Client: The target is a rhodanese domain-containing protein from leotiomyceta.

Target sequence: MPDQTTTSPSGFTSSPPPAKPANDHLLSALHPSAICRVVPHSWIDLISSTMEPEQPWHAAFPAPKTTEPASLTREQVLEKLRAGGIGREFILVDVRRNDYEGGTVRGSINLPAQSLFPTIPTLYQLFKGAGVRYIIWYCGSSRGRGTRAAGWFNDYIQEQGDEDMKSVILTGGIKGWANAGKDFVELMDGYVPEYWAQFRS

Starting minibinder: NRQLFIAMIKLVRRYLEIRNGKSPDEIEEELYDLLDDFEDRHGFTREERRQAYRVIRILKNTGSVEPAFEYIDRLFNR

This is the structural model for those sequences.
Amino acid sequence: MPDQTTTSPSGFTSSPPPAKPANDHLLSALHPSAICRVVPHSWIDLISSTMEPEQPWHAAFPAPKTTEPASLTREQVLEKLRAGGIGREFILVDVRRNDYEGGTVRGSINLPAQSLFPTIPTLYQLFKGAGVRYIIWYCGSSRGRGTRAAGWFNDYIQEQGDEDMKSVILTGGIKGWANAGKDFVELMDGYVPEYWAQFRS
Amino acid sequence: NRQLFIAMIKLVRRYLEIRNGKSPDEIEEELYDLLDDFEDRHGFTREERRQAYRVIRILKNTGSVEPAFEYIDRLFNR
């Protein structure tokens, strides 16, 4: 359950930050001496170790060839849900892992993106055997993990020569859905209003 | 938790690296991905994850690293 206390401090969102050179110093320096004014001295050595470039989790896998997969709006997905075709005509896949909280779009399966790539051939066979025409991927906003998952799956569809199945993203992700009003919220499983409140203002 | 502190500093660094070429939503998602990878290696409680999310939200909402560092400082030096 999300903790409501994260919304108490309001100073981080509405006031312009002080016009301090610290922001410019941190951008230009990117080394321990520029940061030490804000953090304890005992952490300076740890900050130095973070100077090296970080590898994203998806570096272990090939980049998708499909970089701009097709998309459906939340209104289009709402219409599909109301028509009752989930599990037959389409599948909703929520690729969140640690941020898989606050609820999901009704009837979604949760397949974290971090473990998805090796499973795609099996998923394709399952979805094809079920007659699924749309696989609709999403995460928080669908611009990162959701786009990558949709791209990976579309690449596989193309490799199979499949012209019937579509791999698409849900535009705006779960964040967009949860904030789109009553019609969308009532089509969520496990909706937790307090969780979504932490993202307002 | 020292690992939470390191994760938060890495989030700020990544923000600085990518902010000039991406929309706020793209930046936010990439920072969530980075946090998820870090948590897979080190593990965080629900409260610790919430605190790290707050760093991401401060960066997105203000466009500045100073408020994020101030939050981190308060959290670890109170």
């Amino acid at each position: 359950m999300p903790d409501q206390t994260t919304t108490s401090p309001s100073g981080f969102t509405s006031s312009p930050p002080p016009a301090k050179p610290a922001n410019d110093h941190l951008l230009s320096a990117l080394h321990p001496s520029a940061i030490c004014r804000v953090v304890p001295h005992s952490w300076i050595d740890l900050i130095s170790s973070t100077m090296e470039p970080e590898q994203p989790w998806h570096a272990a896998f090939p980049a998708p060839k499909t970089t701009e997969p097709a998309s459906l709006t939340r209104e289009q997905v709402l219409e599909k849900l109301r028509a009752g075709g989930i599990g037959r005509e389409f599948i909703l896949v929520d690729v969140r892992r640690n941020d898989y909280e606050g609820g999901t779009v009704r009837g979604s399966i949760n397949l974290p993106a971090q473990s998805l790539f090796p499973t795609i051939p099996t998923l394709y066979q399952l979805f094809k055997g079920a007659g699924v025409r749309y696989i609709i991927w999403y995460c928080g906003s669908s611009r990162g993990r959701g786009t990558r998952a949709a791209g990976w799956f579309n690449d596989y569809i193309q490799e199979q020569g499949d012209e019937d199945m579509k791999s698409v993203i849900l535009t705006g992700g779960i964040k967009g859905w949860a904030n789109a009003g009553k019609d969308f919220v009532e089509l969520m499983d496990g909706y937790v209003p307090e969780y979504w409140a932490q993202f307002r203002s | 938790n020292r690992q939470l502190f390191i994760a938060m500093i890495k989030l700020v660094r990544r923000y600085l690296e990518i902010r000039n070429g991406k929309s706020p939503d793209e930046i936010e998602e990439e920072l969530y991905d980075l946090l998820d990878d870090f948590e897979d290696r080190h593990g965080f409680t629900r409260e610790e994850r919430r605190q790290a999310y707050r760093v991401i939200r401060i960066l997105k909402n203000t466009g500045s690293v100073e408020p994020a560092f101030e939050y981190i400082d308060r959290l670890f030096n109170r």

Consultant: Everything said here about structures and binding comes from computational prediction, not measurement.

Client: The first round makes the replacement D33->E in the binder's second helix. How does it fare?

Consultant: It is predicted to bind better. Aspartate lies against target W57 and R145, forming a salt bridge with the arginine. Glutamate keeps both neighbours but trades the bridge for hydrogen bonds to W57 and the R145 backbone, as the pose shifts. Its extra reach probably helps. E33 enters the parent sequence, the best design so far, on which each round builds.

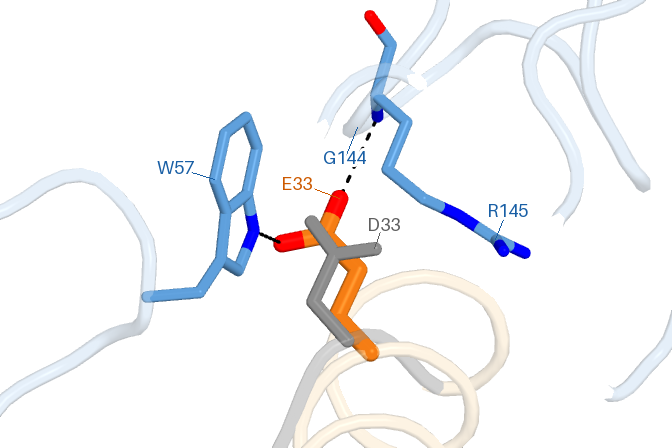
D33->E, with the old side chain gray, the new one orange, and target W57, G144 and R145 blue. In every panel, a dashed line is a polar contact in that particular model; some don't hold up in repeat predictions, and the text doesn't count them.

Client: What about R49->I, in the third helix?

Consultant: Predicted binding is far weaker, so R49 stays. Arginine pairs with the negative charge of target E101, whereas isoleucine only grazes target N98. A short hydrocarbon branch seems a poor match for this polar patch.

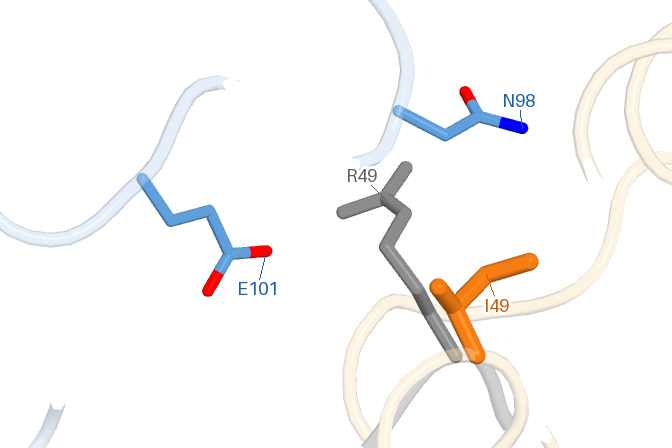
R49->I beside target N98 and E101.

Client: And D36->P, in the second helix?

Consultant: It ranks far lower and is dropped. Aspartate forms a salt bridge with target R97 and hydrogen bonds with target R97, N98 and Q114, some through its own backbone. Proline leaves only glancing contacts. It cannot supply that polar network and may also distort the helix.

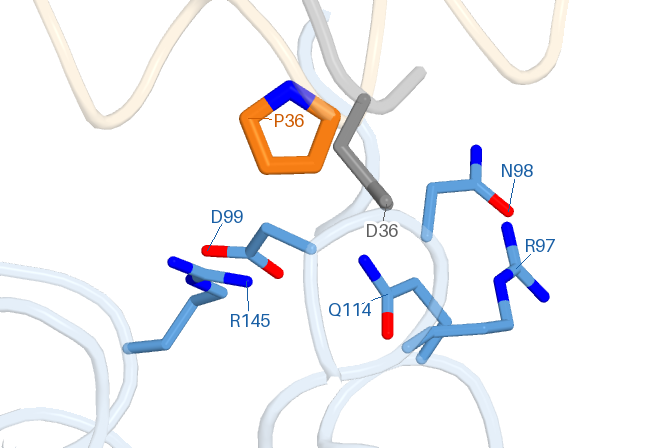
D36->P among target R97, N98, D99, Q114 and R145.

Client: One turn along that helix, what does D40->Q do?

Consultant: Predicted affinity increases, and Q40 joins the parent sequence. Aspartate's salt bridge with target R97 gives way to hydrogen bonds with both R97 and target N98. The longer side chain appears to span these neighbours more easily.

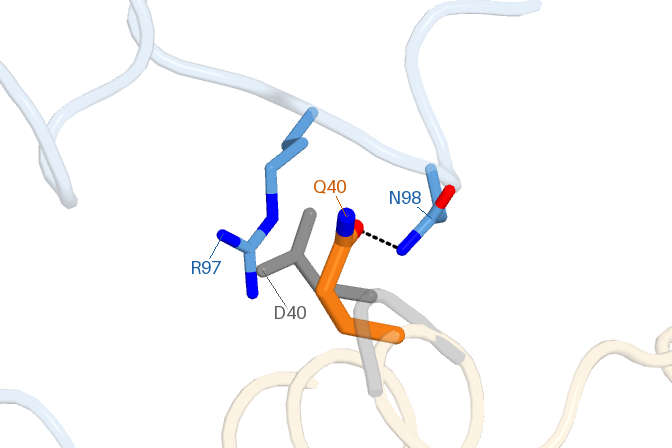
D40->Q beside target R97 and N98.

Client: How does I9->L do in the first helix?

Consultant: It ranks about the same, so I9 remains. Isoleucine just brushes target T50, while leucine nestles against target W43, I47 and M51 in a shifted pose. Those hydrophobic contacts look suitable, yet bring no clear gain.

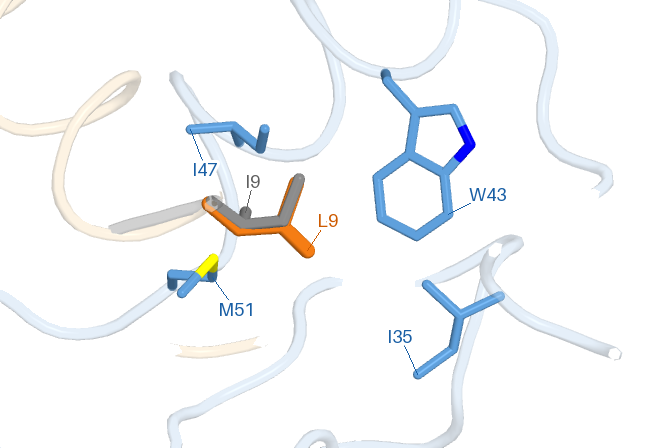
I9->L near target W43, I47 and M51, with the old binder overlaid on the new pose.

Client: And Y15->I, in the same helix?

Consultant: Predicted binding is essentially unchanged, and the parent sequence keeps Y15. Neither side chain holds a lasting contact with the target, which may explain the tolerance, although contacts elsewhere rearrange.

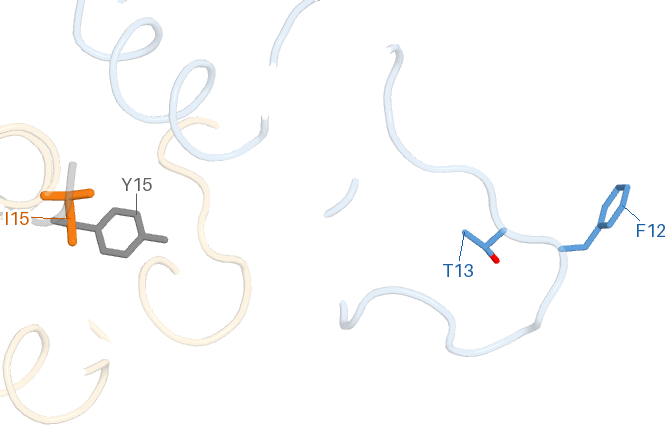
Y15->I with target F12 and T13.

Client: What happens with E29->H, in the second helix?

Consultant: It is far inferior by the score, so E29 stays. Glutamate fits against the target loop at C139, R143 and G144, hydrogen bonds to S141 there, and pairs with target R145. Histidine engages only R143, and binder E26 loses its own salt bridge to that residue. This arginine-rich site likely prefers a negative charge.

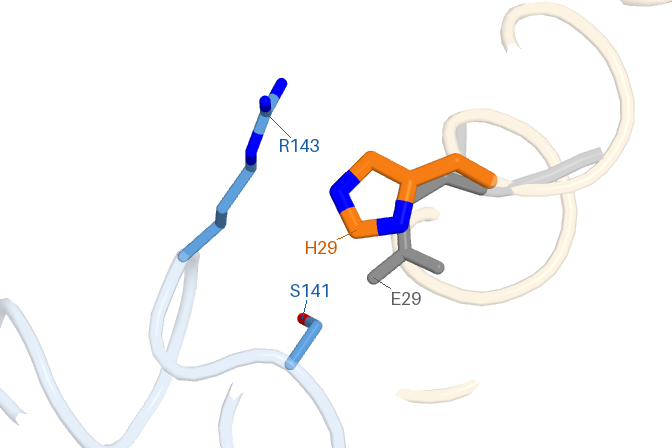
E29->H near target S141 and R143, with the old binder overlaid on the new pose.

Client: What does N20->P do, in the loop between the binder's first two helices?

Consultant: Predicted affinity decreases sharply, and N20 is retained. Asparagine only skims target S14 and proline has no stable partner, so direct contacts explain little. Proline may constrain the loop and displace the helices: binder R13 loses target M51 and E52, and binder L34 loses target E54.

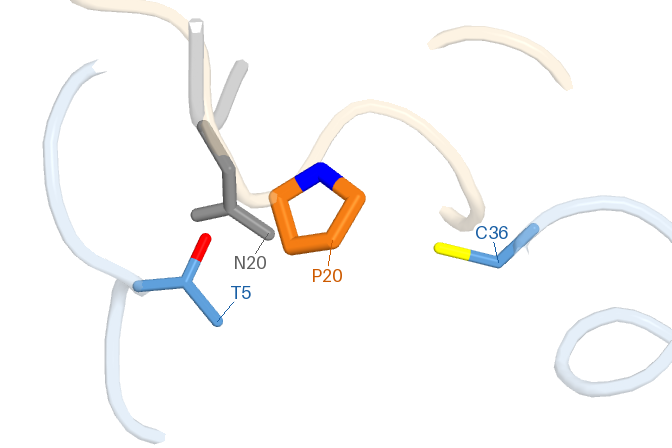
N20->P with target T5 and C36, the old binder overlaid on the new pose.

Client: This round returns to binder position 40 with Q40->E. What is the result?

Consultant: It is level by the score, so Q40 stays. Glutamate restores the salt bridge to target R97 and keeps a hydrogen bond to target N98. Since glutamine outranks aspartate and ties with glutamate, length seems to matter more than charge here.

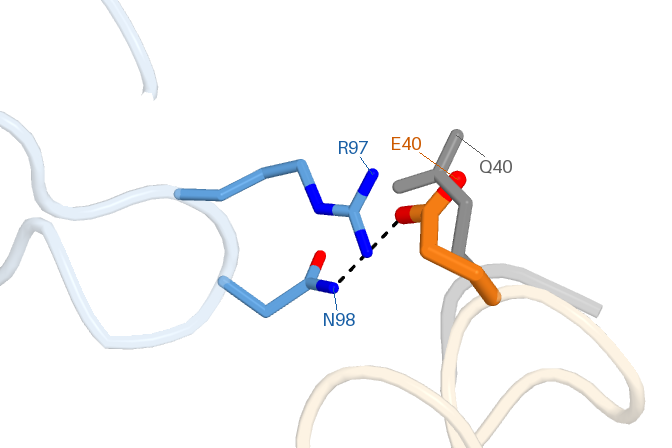
Q40->E beside target R97 and N98.

Client: And R13->K, in the first helix?

Consultant: Predicted affinity hardly moves, and R13 remains. Lysine still rests against target M51 but lacks arginine's hydrogen bonds to the target backbone at T50 and E52. Those bonds apparently add little on balance.

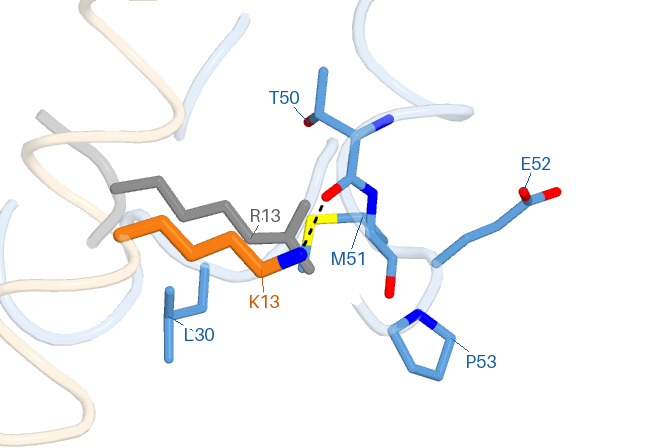
R13->K near target T50, M51 and E52.

Client: What about E28->Q, in the second helix?

Consultant: It is predicted to bind far worse, so E28 stays. The salt bridge with target K175 becomes a hydrogen bond, and the pose shifts. The two side chains are nearly the same size, which points to the lost charge as the cause.

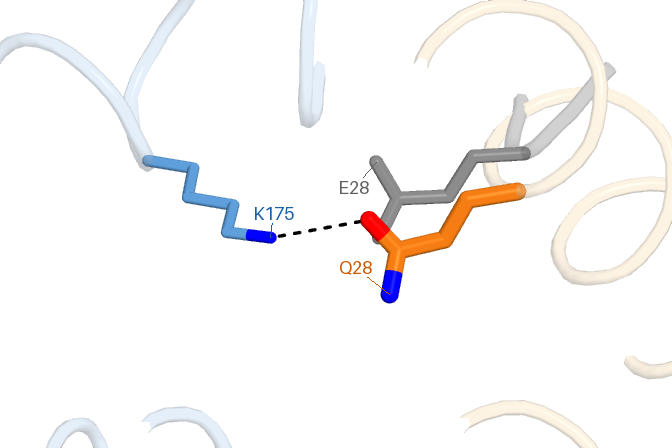
E28->Q beside target K175.

Client: How does R50->H fare in the third helix?

Consultant: It ranks higher, and H50 is carried into the parent sequence. Arginine simply leans on target Q198. Histidine hydrogen bonds to target E101 and Q198 and sits against target Y195. A compact polar ring plausibly fits this spot better than a long, flexible chain.

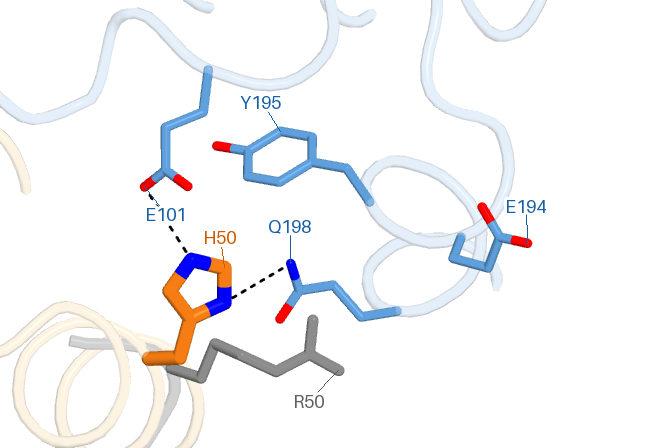
R50->H among target E101, Y195 and Q198.

Client: Back in the second helix, what does E33->Y give?

Consultant: Predicted binding is much weaker, and E33 is kept. Tyrosine still touches target W57 and R145 and bonds to the target backbone at G144 and R145, but the hydrogen bond to W57 is gone. Aspartate lacks that bond too, so the bulky ring or the missing negative charge near R145 may contribute to so large a drop.

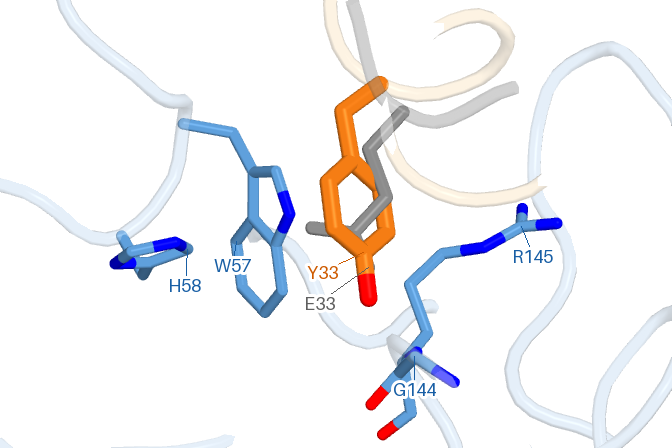
E33->Y among target W57, H58, G144 and R145.

Client: What does I9->L do in the current parent sequence?

Consultant: Again it ranks about the same, and I9 stays. Leucine exchanges contact with target T50 for target W43, while binder F69 gains W43 and binder F76 loses it. The trades seem to cancel out.

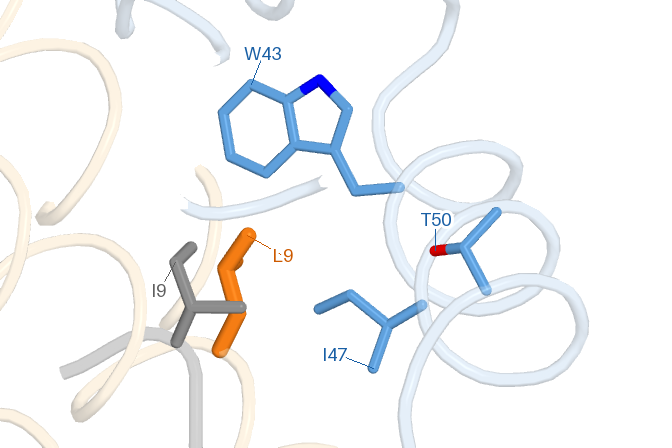
I9->L near target W43, I47 and T50.

Client: And E66->W, in the fourth helix?

Consultant: Predicted binding is much the same, so the replacement is not adopted. Glutamate has no persistent target partner, and tryptophan only just reaches target A34. The large ring probably finds too little surface to cover.

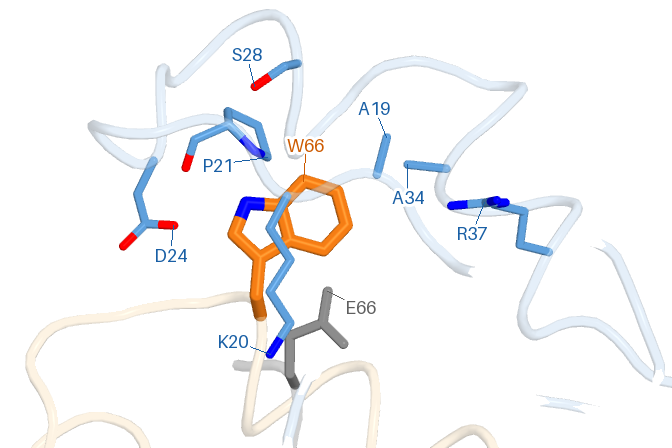
E66->W with target residues including S28, A34 and R37.

Client: What about F38->Y, in the second helix?

Consultant: It ties with the parent sequence by the score, and F38 remains. Either ring makes only marginal contact with target E54, and the added hydroxyl finds no hydrogen bond on the target.

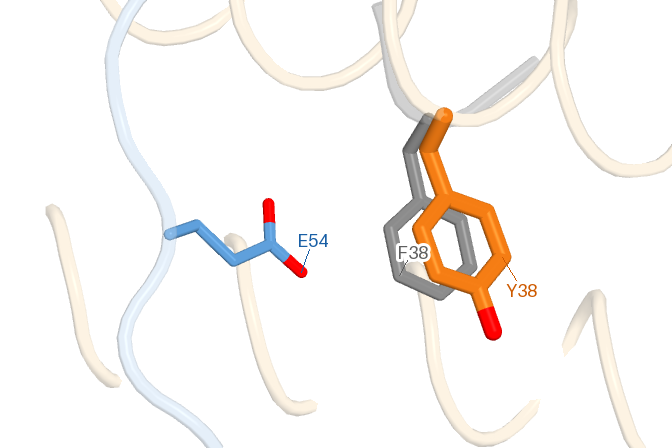
F38->Y beside target E54.

Client: Which design ranks highest overall?

Consultant: The one carrying D33->E, D40->Q and R50->H. It is predicted to bind far better than the starting design, and its interface is modelled with confidence.

Its sequence: NRQLFIAMIKLVRRYLEIRNGKSPDEIEEELYELLDDFEQRHGFTREERHQAYRVIRILKNTGSVEPAFEYIDRLFNR

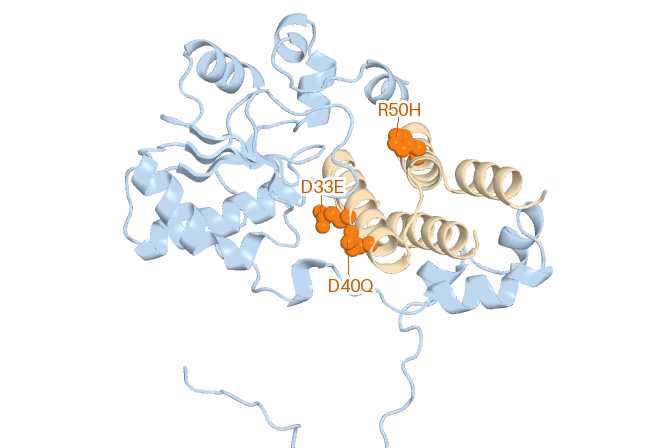
The whole final complex, with the target pale blue, the binder pale orange, and the side chains from D33->E, D40->Q and R50->H as orange spheres.

Client: So what does this target want from a binder?

Consultant: The predictions favor an acidic face on the second helix: binder E28 against target K175, binder E29 at target S141 and R145, binder E33 at target W57 and R145, and binder D36 at target R97, N98 and Q114. At binder position 40, glutamine or glutamate can reach both R97 and N98. On the third helix, they favor a positive charge at position 49 for target E101, and histidine at position 50 for target E101, Y195 and Q198.

Binder F5, I6, F69 and F76 cover a hydrophobic patch that includes target V38, W43 and L46, though no round tests them. The replacements tried at binder positions 9, 13, 15, 38 and 66 make little difference. The predictions disfavor neutralizing binder E28 or E29, a bulky ring at position 33, a hydrophobic residue at 49, and proline at 20 or 36.